# Fitting a minibinder to a Streptomyces anti-sigma factor antagonist

This site on the Streptomyces anti-sigma factor antagonist posed a problem of mixed chemistry. Its helices carried leucines and valines among several arginines, with an aspartate in a nearby loop. Covering nonpolar groups generally helps proteins associate, whereas stripping water from charges is costly unless they find new partners.

Target sequence: MGTHHVTFGLRHRTMGDTLLLLPRGELDAWADQELFPRIADLLDRPGDPALSGVVVDLGAVTFLDAGGLRLLVRLRNRTCLSGTELRLARTPAKVRRVLRLSRLERTFTFLDEPRSPCDKASGRGVPA

Starting binder, 72 residues long: MSSGYNLKNILEESIKREAEGWKFLAEEKPDNEFASKTFKEYDKLYDEYLKTGKIDKKQKEVIKNWKKAFKQ

A model of the two together, with the target as the first chain:
């Protein structure tokens, strides 16, 4: 039983076939250690047959380091293995900047943006 | 001598966990040279901390620069 200061939290709810994850606070190595198993359990619930997506709402995240980056990457890997789409929502500018500086920005899909401007069928797409 | 039991443990654990995080990220994306370079920097800081119990001014700047980028 480890000792540490808890500076993070997680709320969640299922909305249709999408799991919404609302982490808050400082996402660091301790957050990765504590939150990932909880999220993995939510993804593996036997009574939930049809999750097609996971959205991580980052709006309440106040800090992100390598541990928090690892948490997000592990979630992406887990959802990729199961064919579930992972998207990031309400990403604060400072979190987006950390993703960019760490060369991980293109690893994630952002809910408020198309993954590629050409991939979204929004009336802008021209087949190349 | 060490009034900062919590401070020393926090610093050691923070450097160790940061190195482990960057190692993971470098292994996940081998083409991410930023992650592998950053891992090597923190790994070296951890090794030097284990040997001396201290982190000098230059090494503290590496840590501060990352945190500065996040805080703006």
């Amino acid at each position: 039983m480890g000792t540490h200061h808890v500076t993070f939290g997680l709320r969640h709810r299922t909305m249709g076939d999408t799991l919404l994850l609302l982490p808050r606070g400082e996402l660091d190595a301790w957050a990765d250690q504590e939150l990932f198993p909880r999220i993995a359990d939510l993804l593996d619930r036997p009574g939930d047959p049809a999750l097609s997506g996971v959205v991580v709402d980052l709006g309440a995240v106040t800090f992100l380091d390598a541990g928090g980056l690892r948490l997000l990457v592990r979630l992406r890997n887990r959802t990729c293995l199961s064919g579930t789409e992972l998207r990031l929502a309400r990403t604060p500018a400072k979190v987006r900047r950390v993703l960019r500086l760490s060369r991980l920005e293109r690893t994630f899909t952002f809910l408020d943006e198309p993954r590629s401007p050409c991939d979204k069928a929004s009336g802008r797409g021209v087949p190349a | 001598m060490s009034s900062g039991y919590n401070l020393k443990n926090i610093l050691e654990e923070s450097i160790k966990r940061e190195a482990e995080g960057w190692k993971f990220l470098a292994e996940e994306k081998p083409d991410n040279e930023f992650a592998s370079k950053t891992f090597k920097e923190y790994d070296k800081l951890y090794d030097e901390y284990l040997k001396t119990g201290k982190i000098d001014k230059k090494q503290k700047e590496v840590i501060k620069n990352w945190k500065k980028a996040f805080k703006q």

Every structure and binding outcome here was predicted by computation, and none came from an assay. Each mutant was built on and compared with the working design, the best one up to that point. Target residues are labelled as such; all others belong to the binder.

## Phenylalanine in place of Lys29

Lys29, in the loop after helix 1, lay against target Leu104 and hydrogen-bonded to target Thr107. With phenylalanine there, predicted affinity increased greatly, and the mutant became the working design. The ring gave up the hydrogen bond but rested on target Val73, Leu104 and Thr107. This largely nonpolar patch probably suited a ring better than a charged amine.

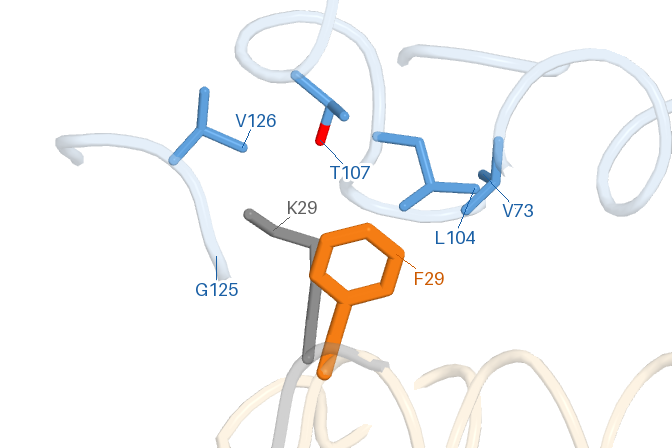
Phenylalanine (orange) in place of Lys29 (gray), with target Val73, Leu104 and Thr107 (blue). Here and below, any dashes link polar atoms that lie close in one sampled model; the text goes by what most predictions agree on, which may be fewer bonds.

## Isoleucine in place of Gly21

Gly21 in helix 1 only grazed target Ala66 and Arg70. Isoleucine was predicted to be neutral and was not kept. It settled against both, but Arg17 left target Trp30, and Glu18 lost its packing and hydrogen bond with target Ala66. The gains and losses may have cancelled.

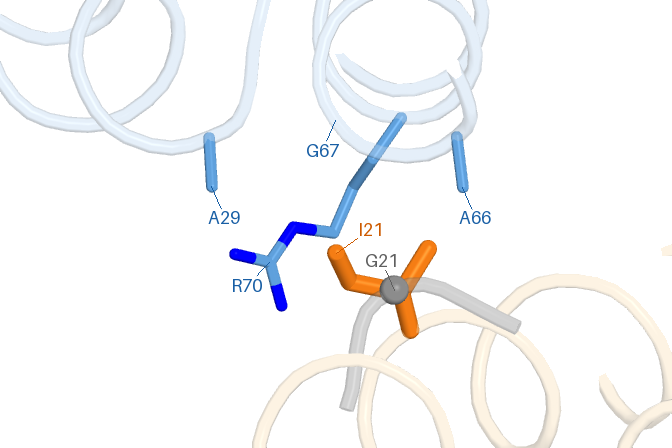
Isoleucine in place of Gly21, with target Ala29, Ala66, Gly67 and Arg70.

## Tyrosine in place of Glu18

Glu18 in helix 1 touched target Ala66, hydrogen-bonding to its backbone, and lay against the like-charged target Asp65. The tyrosine mutant ranked worse and was dropped. Tyr18 retained only target Asp65, although Trp66 gained a hydrogen bond to the backbone of target Leu64. Relieving the repulsion apparently did not pay for exchanging glutamate for a bulky ring.

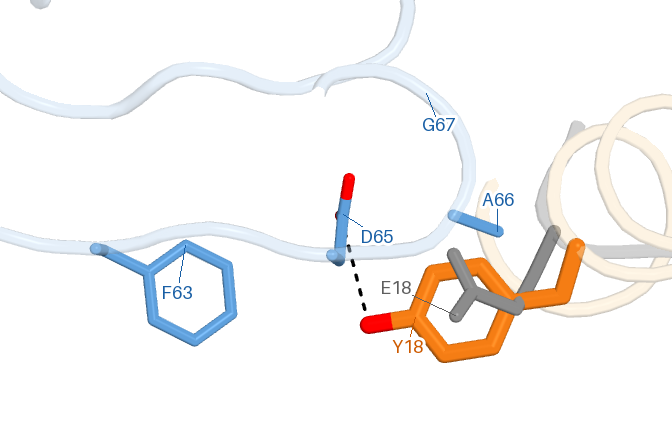
Tyrosine in place of Glu18, with target Phe63, Asp65, Ala66 and Gly67.

## Isoleucine in place of Gly21, leucine in place of Ile63, serine in place of Asn65

Gly21 skimmed target Ala66 and Arg70, while Ile63 and Asn65 in helix 3 had no lasting contact. Predicted affinity stayed about level, so the working design stood. Ile21 again met those target residues as Glu18 let go of target Ala66, and Leu25 lost target Leu104, suggesting another even trade. Leu63 and Ser65 remained uninvolved.

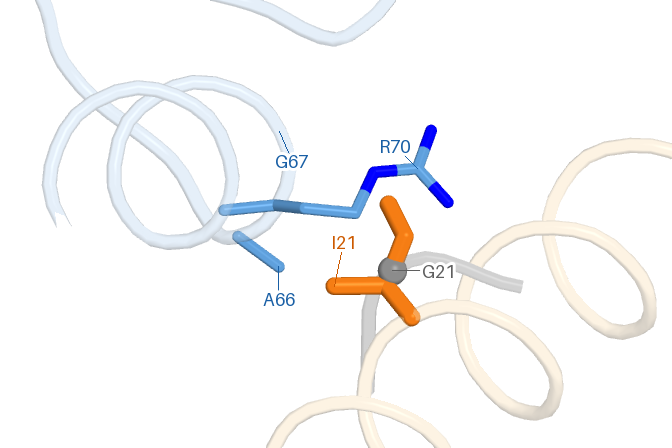
Isoleucine in place of Gly21, with target Ala66, Gly67 and Arg70.

## Glutamine in place of Arg17, alanine in place of Trp22, glycine in place of Lys67

In helix 1, Arg17 touched target Ala29 and Trp30 and hydrogen-bonded to target Gln33, while Trp22 covered target Ala66, Leu69 and Ser102. Lys67 in helix 3 brushed target Phe63. The combination was predicted to be strongly deleterious and was discarded. The binder could not be placed reliably. Losing the large tryptophan ring was a plausible cause, but no mutation was isolated.

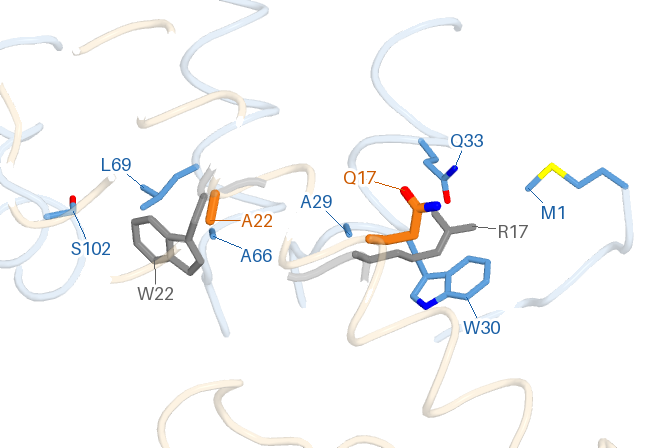
Glutamine in place of Arg17 and alanine in place of Trp22, with target Ala29, Trp30, Gln33, Ala66, Leu69 and Ser102.

## Lysine in place of Phe24

Phe24 in helix 1 spanned target Arg70, Val73 and Arg74. Lysine made a far poorer predicted binder, which was rejected. Lys24 reached only target Arg70, and Arg17 and Glu18 also lost contacts. Removing a ring and adding positive charge between arginines probably outweighed a new salt bridge from Glu28 to target Arg70.

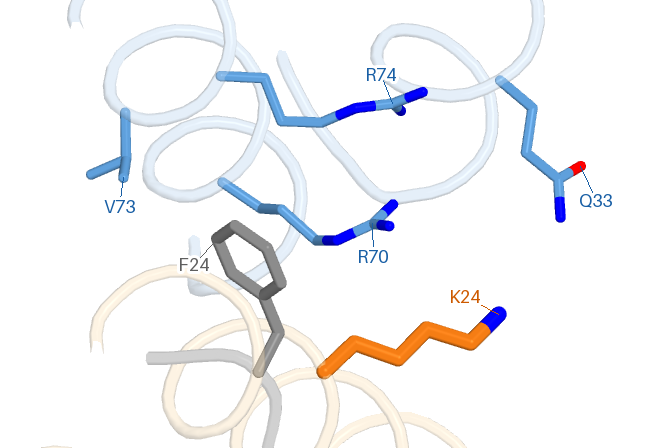
Lysine in place of Phe24, with target Arg70, Val73 and Arg74.

## Isoleucine in place of Gly21, isoleucine in place of Leu45, serine in place of Lys71

Gly21 lightly touched target Ala66 and Arg70, Leu45 in helix 2 had no regular target partner, and Lys71 in helix 3 grazed target Arg97. Together the mutations were computed to be favorable, and all were carried forward. Ile21 made its earlier exchange of contacts, Ile45 and Ser71 held none consistently, and Phe29 gained target Arg76. Since Ile21 alone had been neutral, the benefit seemed to require at least one companion mutation.

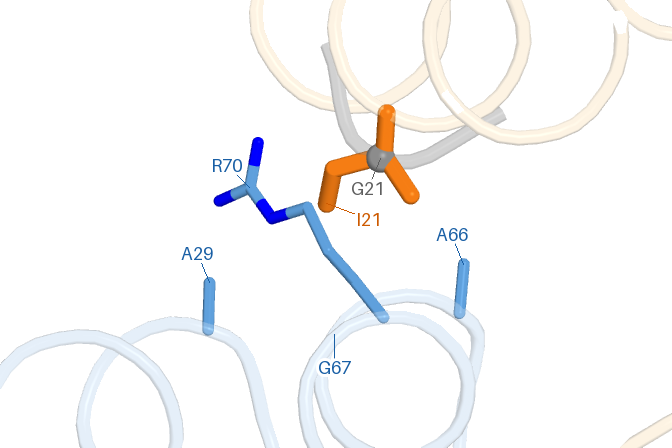
Isoleucine in place of Gly21, with target Ala29, Ala66, Gly67 and Arg70.

## Tyrosine in place of Trp66

Trp66 in helix 3 had originally touched target Val98, but by now had no persistent contact. Tyrosine was predicted to be beneficial and joined the working design. It did not engage the target either, so the contacts left the gain unexplained.

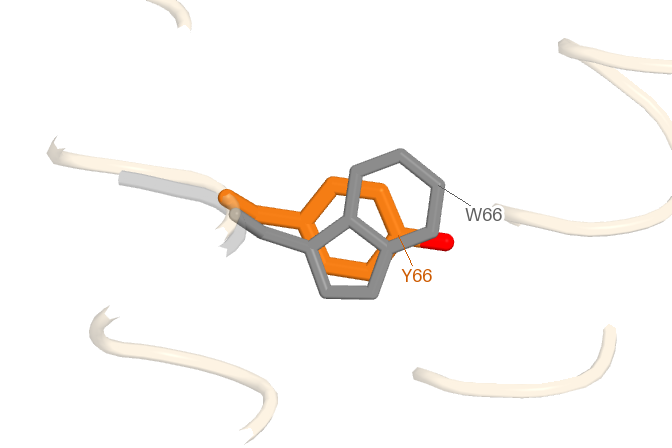
Tyrosine in place of Trp66, with no target residue near enough to draw.

## Arginine in place of Trp22, tyrosine in place of Phe34, arginine in place of Gln72

Trp22 lay on target Ala66, Leu69 and Ser102, Phe34 in helix 2 on target Leu101, Ser102 and Arg103, and the terminal Gln72 on target Arg97. Predicted affinity decreased sharply, and the mutant was dropped. No dependable binding arrangement emerged. Extra positive charge facing an arginine-rich surface may have contributed, though the individual effects could not be separated.

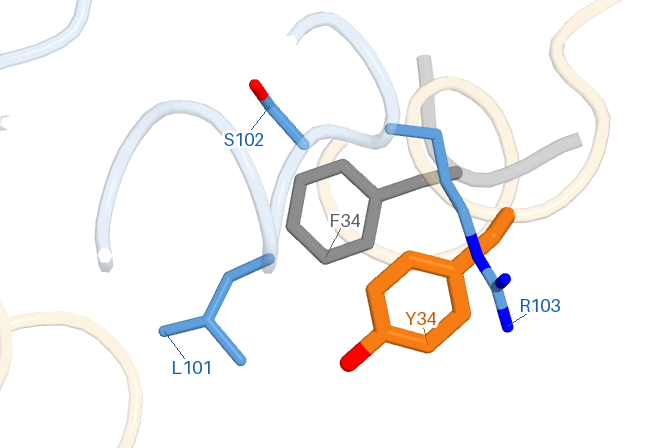
Tyrosine in place of Phe34, with target Leu101, Ser102 and Arg103.

## Glycine in place of Ile21, lysine in place of Phe29, lysine in place of Ser71

Ile21 contacted target Ala66 and Arg70, Phe29 covered target Val73, Arg76, Leu104 and Thr107, and Ser71 brushed target Phe63. The mutant restoring these starting residues ranked far worse and was set aside. Gly21 and Lys71 scarcely reached the target, while Lys29 exchanged the ring's packing for a like charge near target Arg76. Given its large effect alone, position 29 was the likeliest cause.

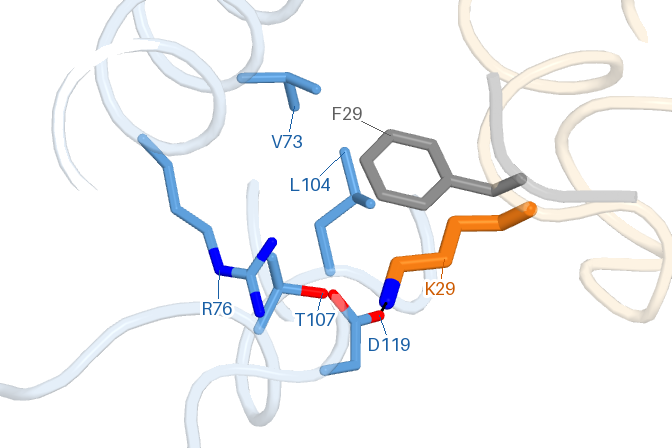
Lysine in place of Phe29, with target Val73, Arg76, Leu104 and Thr107.

## Leucine in place of Phe24, tyrosine in place of Phe34, glutamate in place of Gln72

Phe24 rested on target Arg70, Val73 and Arg74, Phe34 on target Leu101 through Arg103, and Gln72 on target Arg97. This set was computed to be highly unfavorable and was not retained. Tyr34 preserved its contacts, and the Glu72 backbone hydrogen-bonded to target Arg97. Leu24 kept only target Arg70, and Leu25 lost target Leu69, which implicated position 24 without proving it responsible.

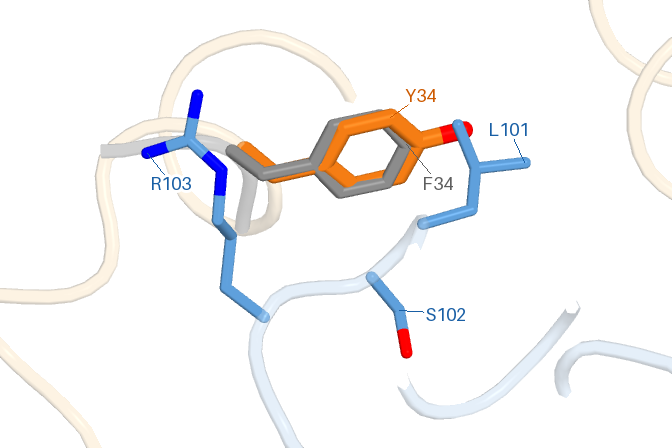
Tyrosine in place of Phe34, with target Leu101, Ser102 and Arg103.

## Serine in place of Tyr5, tyrosine in place of Phe29, aspartate in place of Asn32

Among these loop residues, Tyr5 had no stable contact, Phe29 occupied the patch around target Leu104, and Asn32 hydrogen-bonded to the backbone of target Ser102 and Arg103. The mutant was a much poorer predicted binder and was discarded. Its position on the target was uncertain. Aspartate lacks asparagine's hydrogen-bond-donating amide, one possible explanation among several.

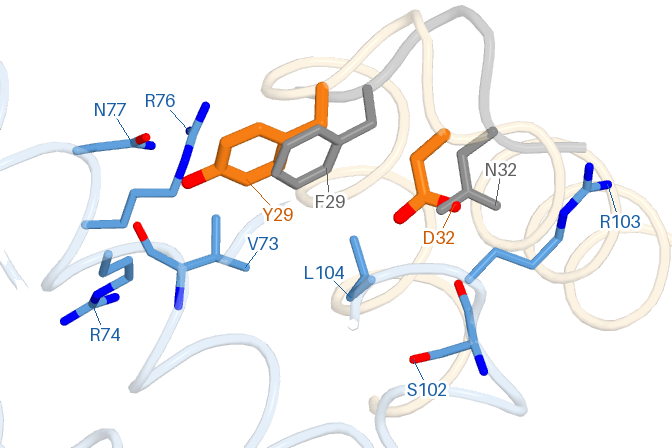
Tyrosine in place of Phe29 and aspartate in place of Asn32, overlaid on the earlier design's pose, with target Val73, Arg76, Ser102, Arg103 and Leu104.

## Tyrosine in place of Glu18, with Ile21 present

Glu18 now merely sat near the negative charge of target Asp65. Tyrosine decreased predicted affinity greatly and was again rejected. Yet it touched target Ala29, Asp65 and Ala66, hydrogen-bonding to that aspartate and to the backbone of target Ala29. Arg17 and Ile21 also gained contacts, but Trp22 lost target Leu69. The bulky ring may have disturbed more valuable packing, though the contacts explained the size of the loss poorly.

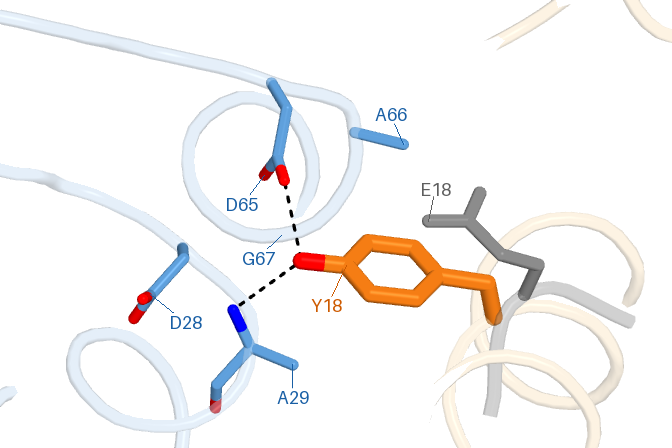
Tyrosine in place of Glu18, with target Ala29, Asp65 and Ala66.

## Isoleucine in place of Val62

Val62 in helix 3 lacked a consistent target partner. The isoleucine mutant ranked about the same and was not adopted. Phe70 gained target Leu69, but Ile62 stayed off the interface, where an extra carbon presumably mattered little.

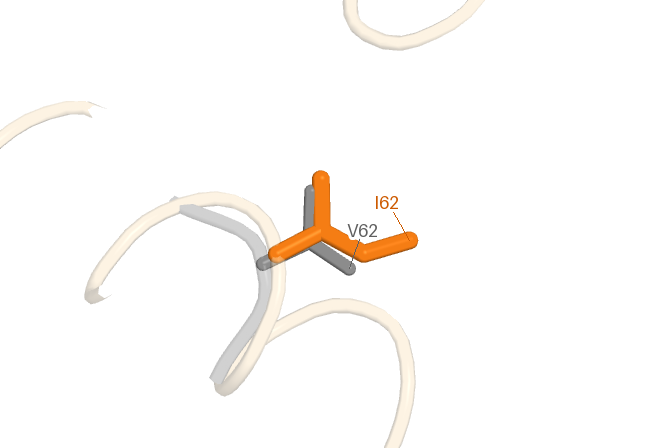
Isoleucine in place of Val62, with no target residue near enough to draw.

## Tyrosine in place of Trp22

Trp22 bridged target Ala66, Leu69 and Ser102. Tyrosine was predicted to be deleterious, so tryptophan stayed. Tyr22 touched only target Ala66, and Phe70 picked up target Ala66 and Leu69. A single ring was probably too small to span the same surface.

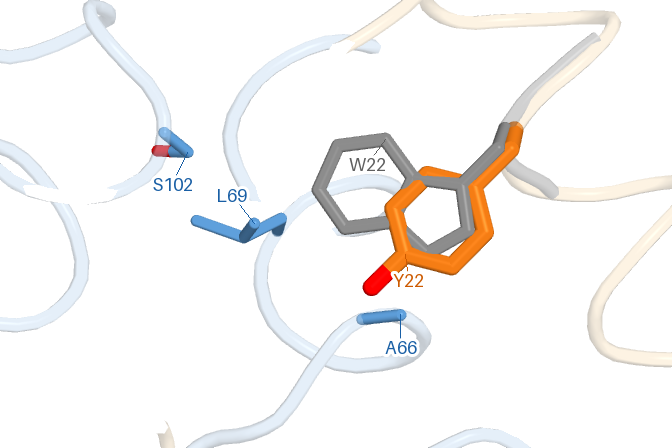
Tyrosine in place of Trp22, with target Ala66, Leu69 and Ser102.

## Leucine in place of Ser36

Ser36 in helix 2 made no sustained contact with the target. Leucine was computed to be neutral and was left out. It found no partner either, so its nonpolar surface likely went unused.

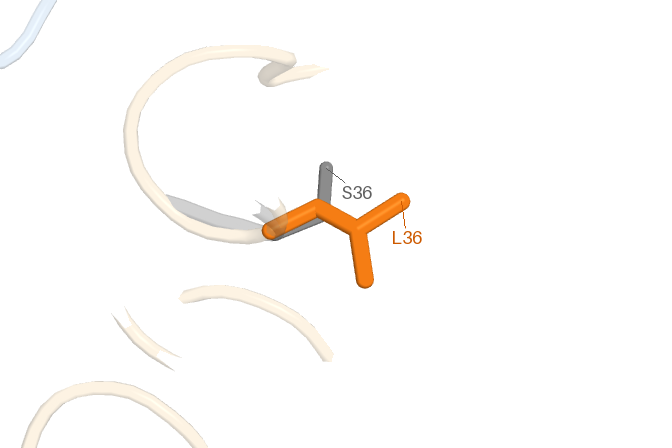
Leucine in place of Ser36, with no target residue near enough to draw.

## Tyrosine in place of Phe29, tryptophan in place of Phe70, proline in place of Ser71

Phe29 lay against target Val73, Arg76, Leu104 and Thr107. In helix 3, Phe70 met target Asp65, Val98 and Leu101, and Ser71 skimmed target Phe63. The mutant ranked far worse and was dropped. Tyr29 lost target Arg76, Phe34 lost target Arg103, Trp70 contacted target Val98 and Ser102, and Pro71 met target Arg97 and Val98. An awkward hydroxyl, an oversized ring or a proline-distorted helix could each have contributed.

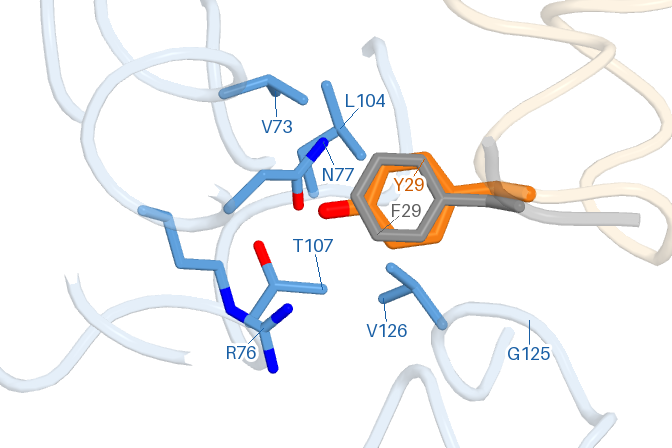
Tyrosine in place of Phe29, with target Val73, Arg76, Leu104 and Thr107.

## Aspartate in place of Glu41

Glu41 in helix 2 had no enduring target contact. Aspartate left predicted affinity essentially unchanged, and the working design stood. The shorter side chain kept the charge and remained outside the interface, which probably accounted for the tolerance.

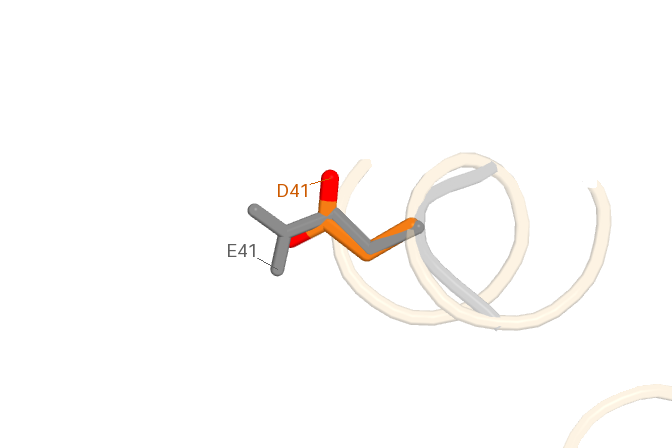
Aspartate in place of Glu41, with no target residue near enough to draw.

## Tyrosine in place of Phe24, leucine in place of Glu33, arginine in place of Phe70

Phe24 covered target Arg70, Val73 and Arg74, Glu33 in helix 2 formed a salt bridge with target Arg103, and Phe70 touched target Asp65, Val98 and Leu101. The combination was computed to be strongly unfavorable and was rejected. Tyr24 kept its packing and hydrogen-bonded to target Asn77, but Leu33 lost the salt bridge and the binder's Arg70 only grazed target Val98. Those losses seemed the likelier causes, though neither was tested alone.

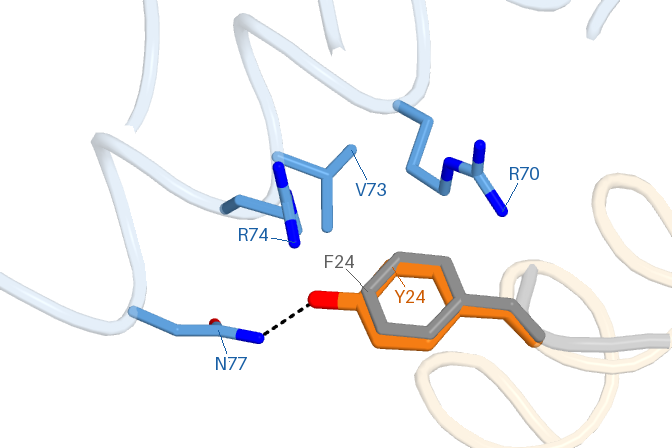
Tyrosine in place of Phe24, with target Arg70, Val73, Arg74 and Asn77.

## The final design and the target's preferences

The best design carried isoleucine in place of Gly21, phenylalanine in place of Lys29, isoleucine in place of Leu45, tyrosine in place of Trp66 and serine in place of Lys71. It was a far better predicted binder than the start, with a confidently modelled interface.

Final sequence: MSSGYNLKNILEESIKREAEIWKFLAEEFPDNEFASKTFKEYDKIYDEYLKTGKIDKKQKEVIKNYKKAFSQ

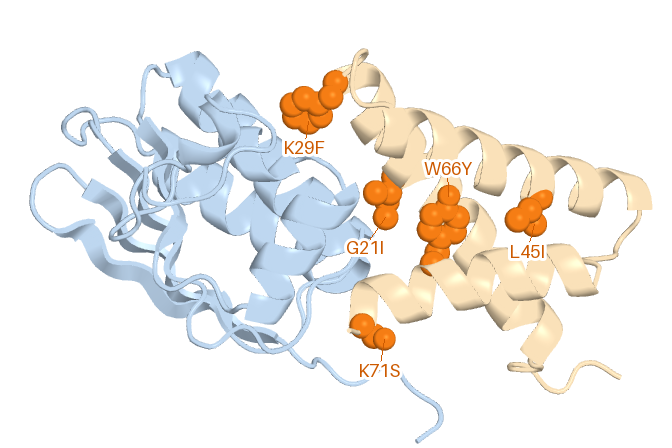
The final complex, with the target pale blue, the binder pale orange and side chains that differ from the start as orange spheres.

The predictions favored large nonpolar side chains across the target's helices. The clearest cases were Phe29 on the patch around target Val73 and Leu104, Phe24 between target Arg70 and Arg74, and Trp22 spanning target Ala66, Leu69 and Ser102. Ile21, Leu25, Phe34 and Phe70 extended that surface, although none had a separately demonstrated benefit.

The favored design also paired Glu28 with target Asn77, the Asn32 amide with the target backbone, and Glu33 with target Arg103. Glutamate was preferred to tyrosine at position 18 despite the neighboring like charge, and tyrosine to tryptophan at 66, while the mutations tried at 36, 41 and 62 made little difference. The predictions argued against lysine at 24 or 29, beside the target's arginines, and against a smaller ring at 22.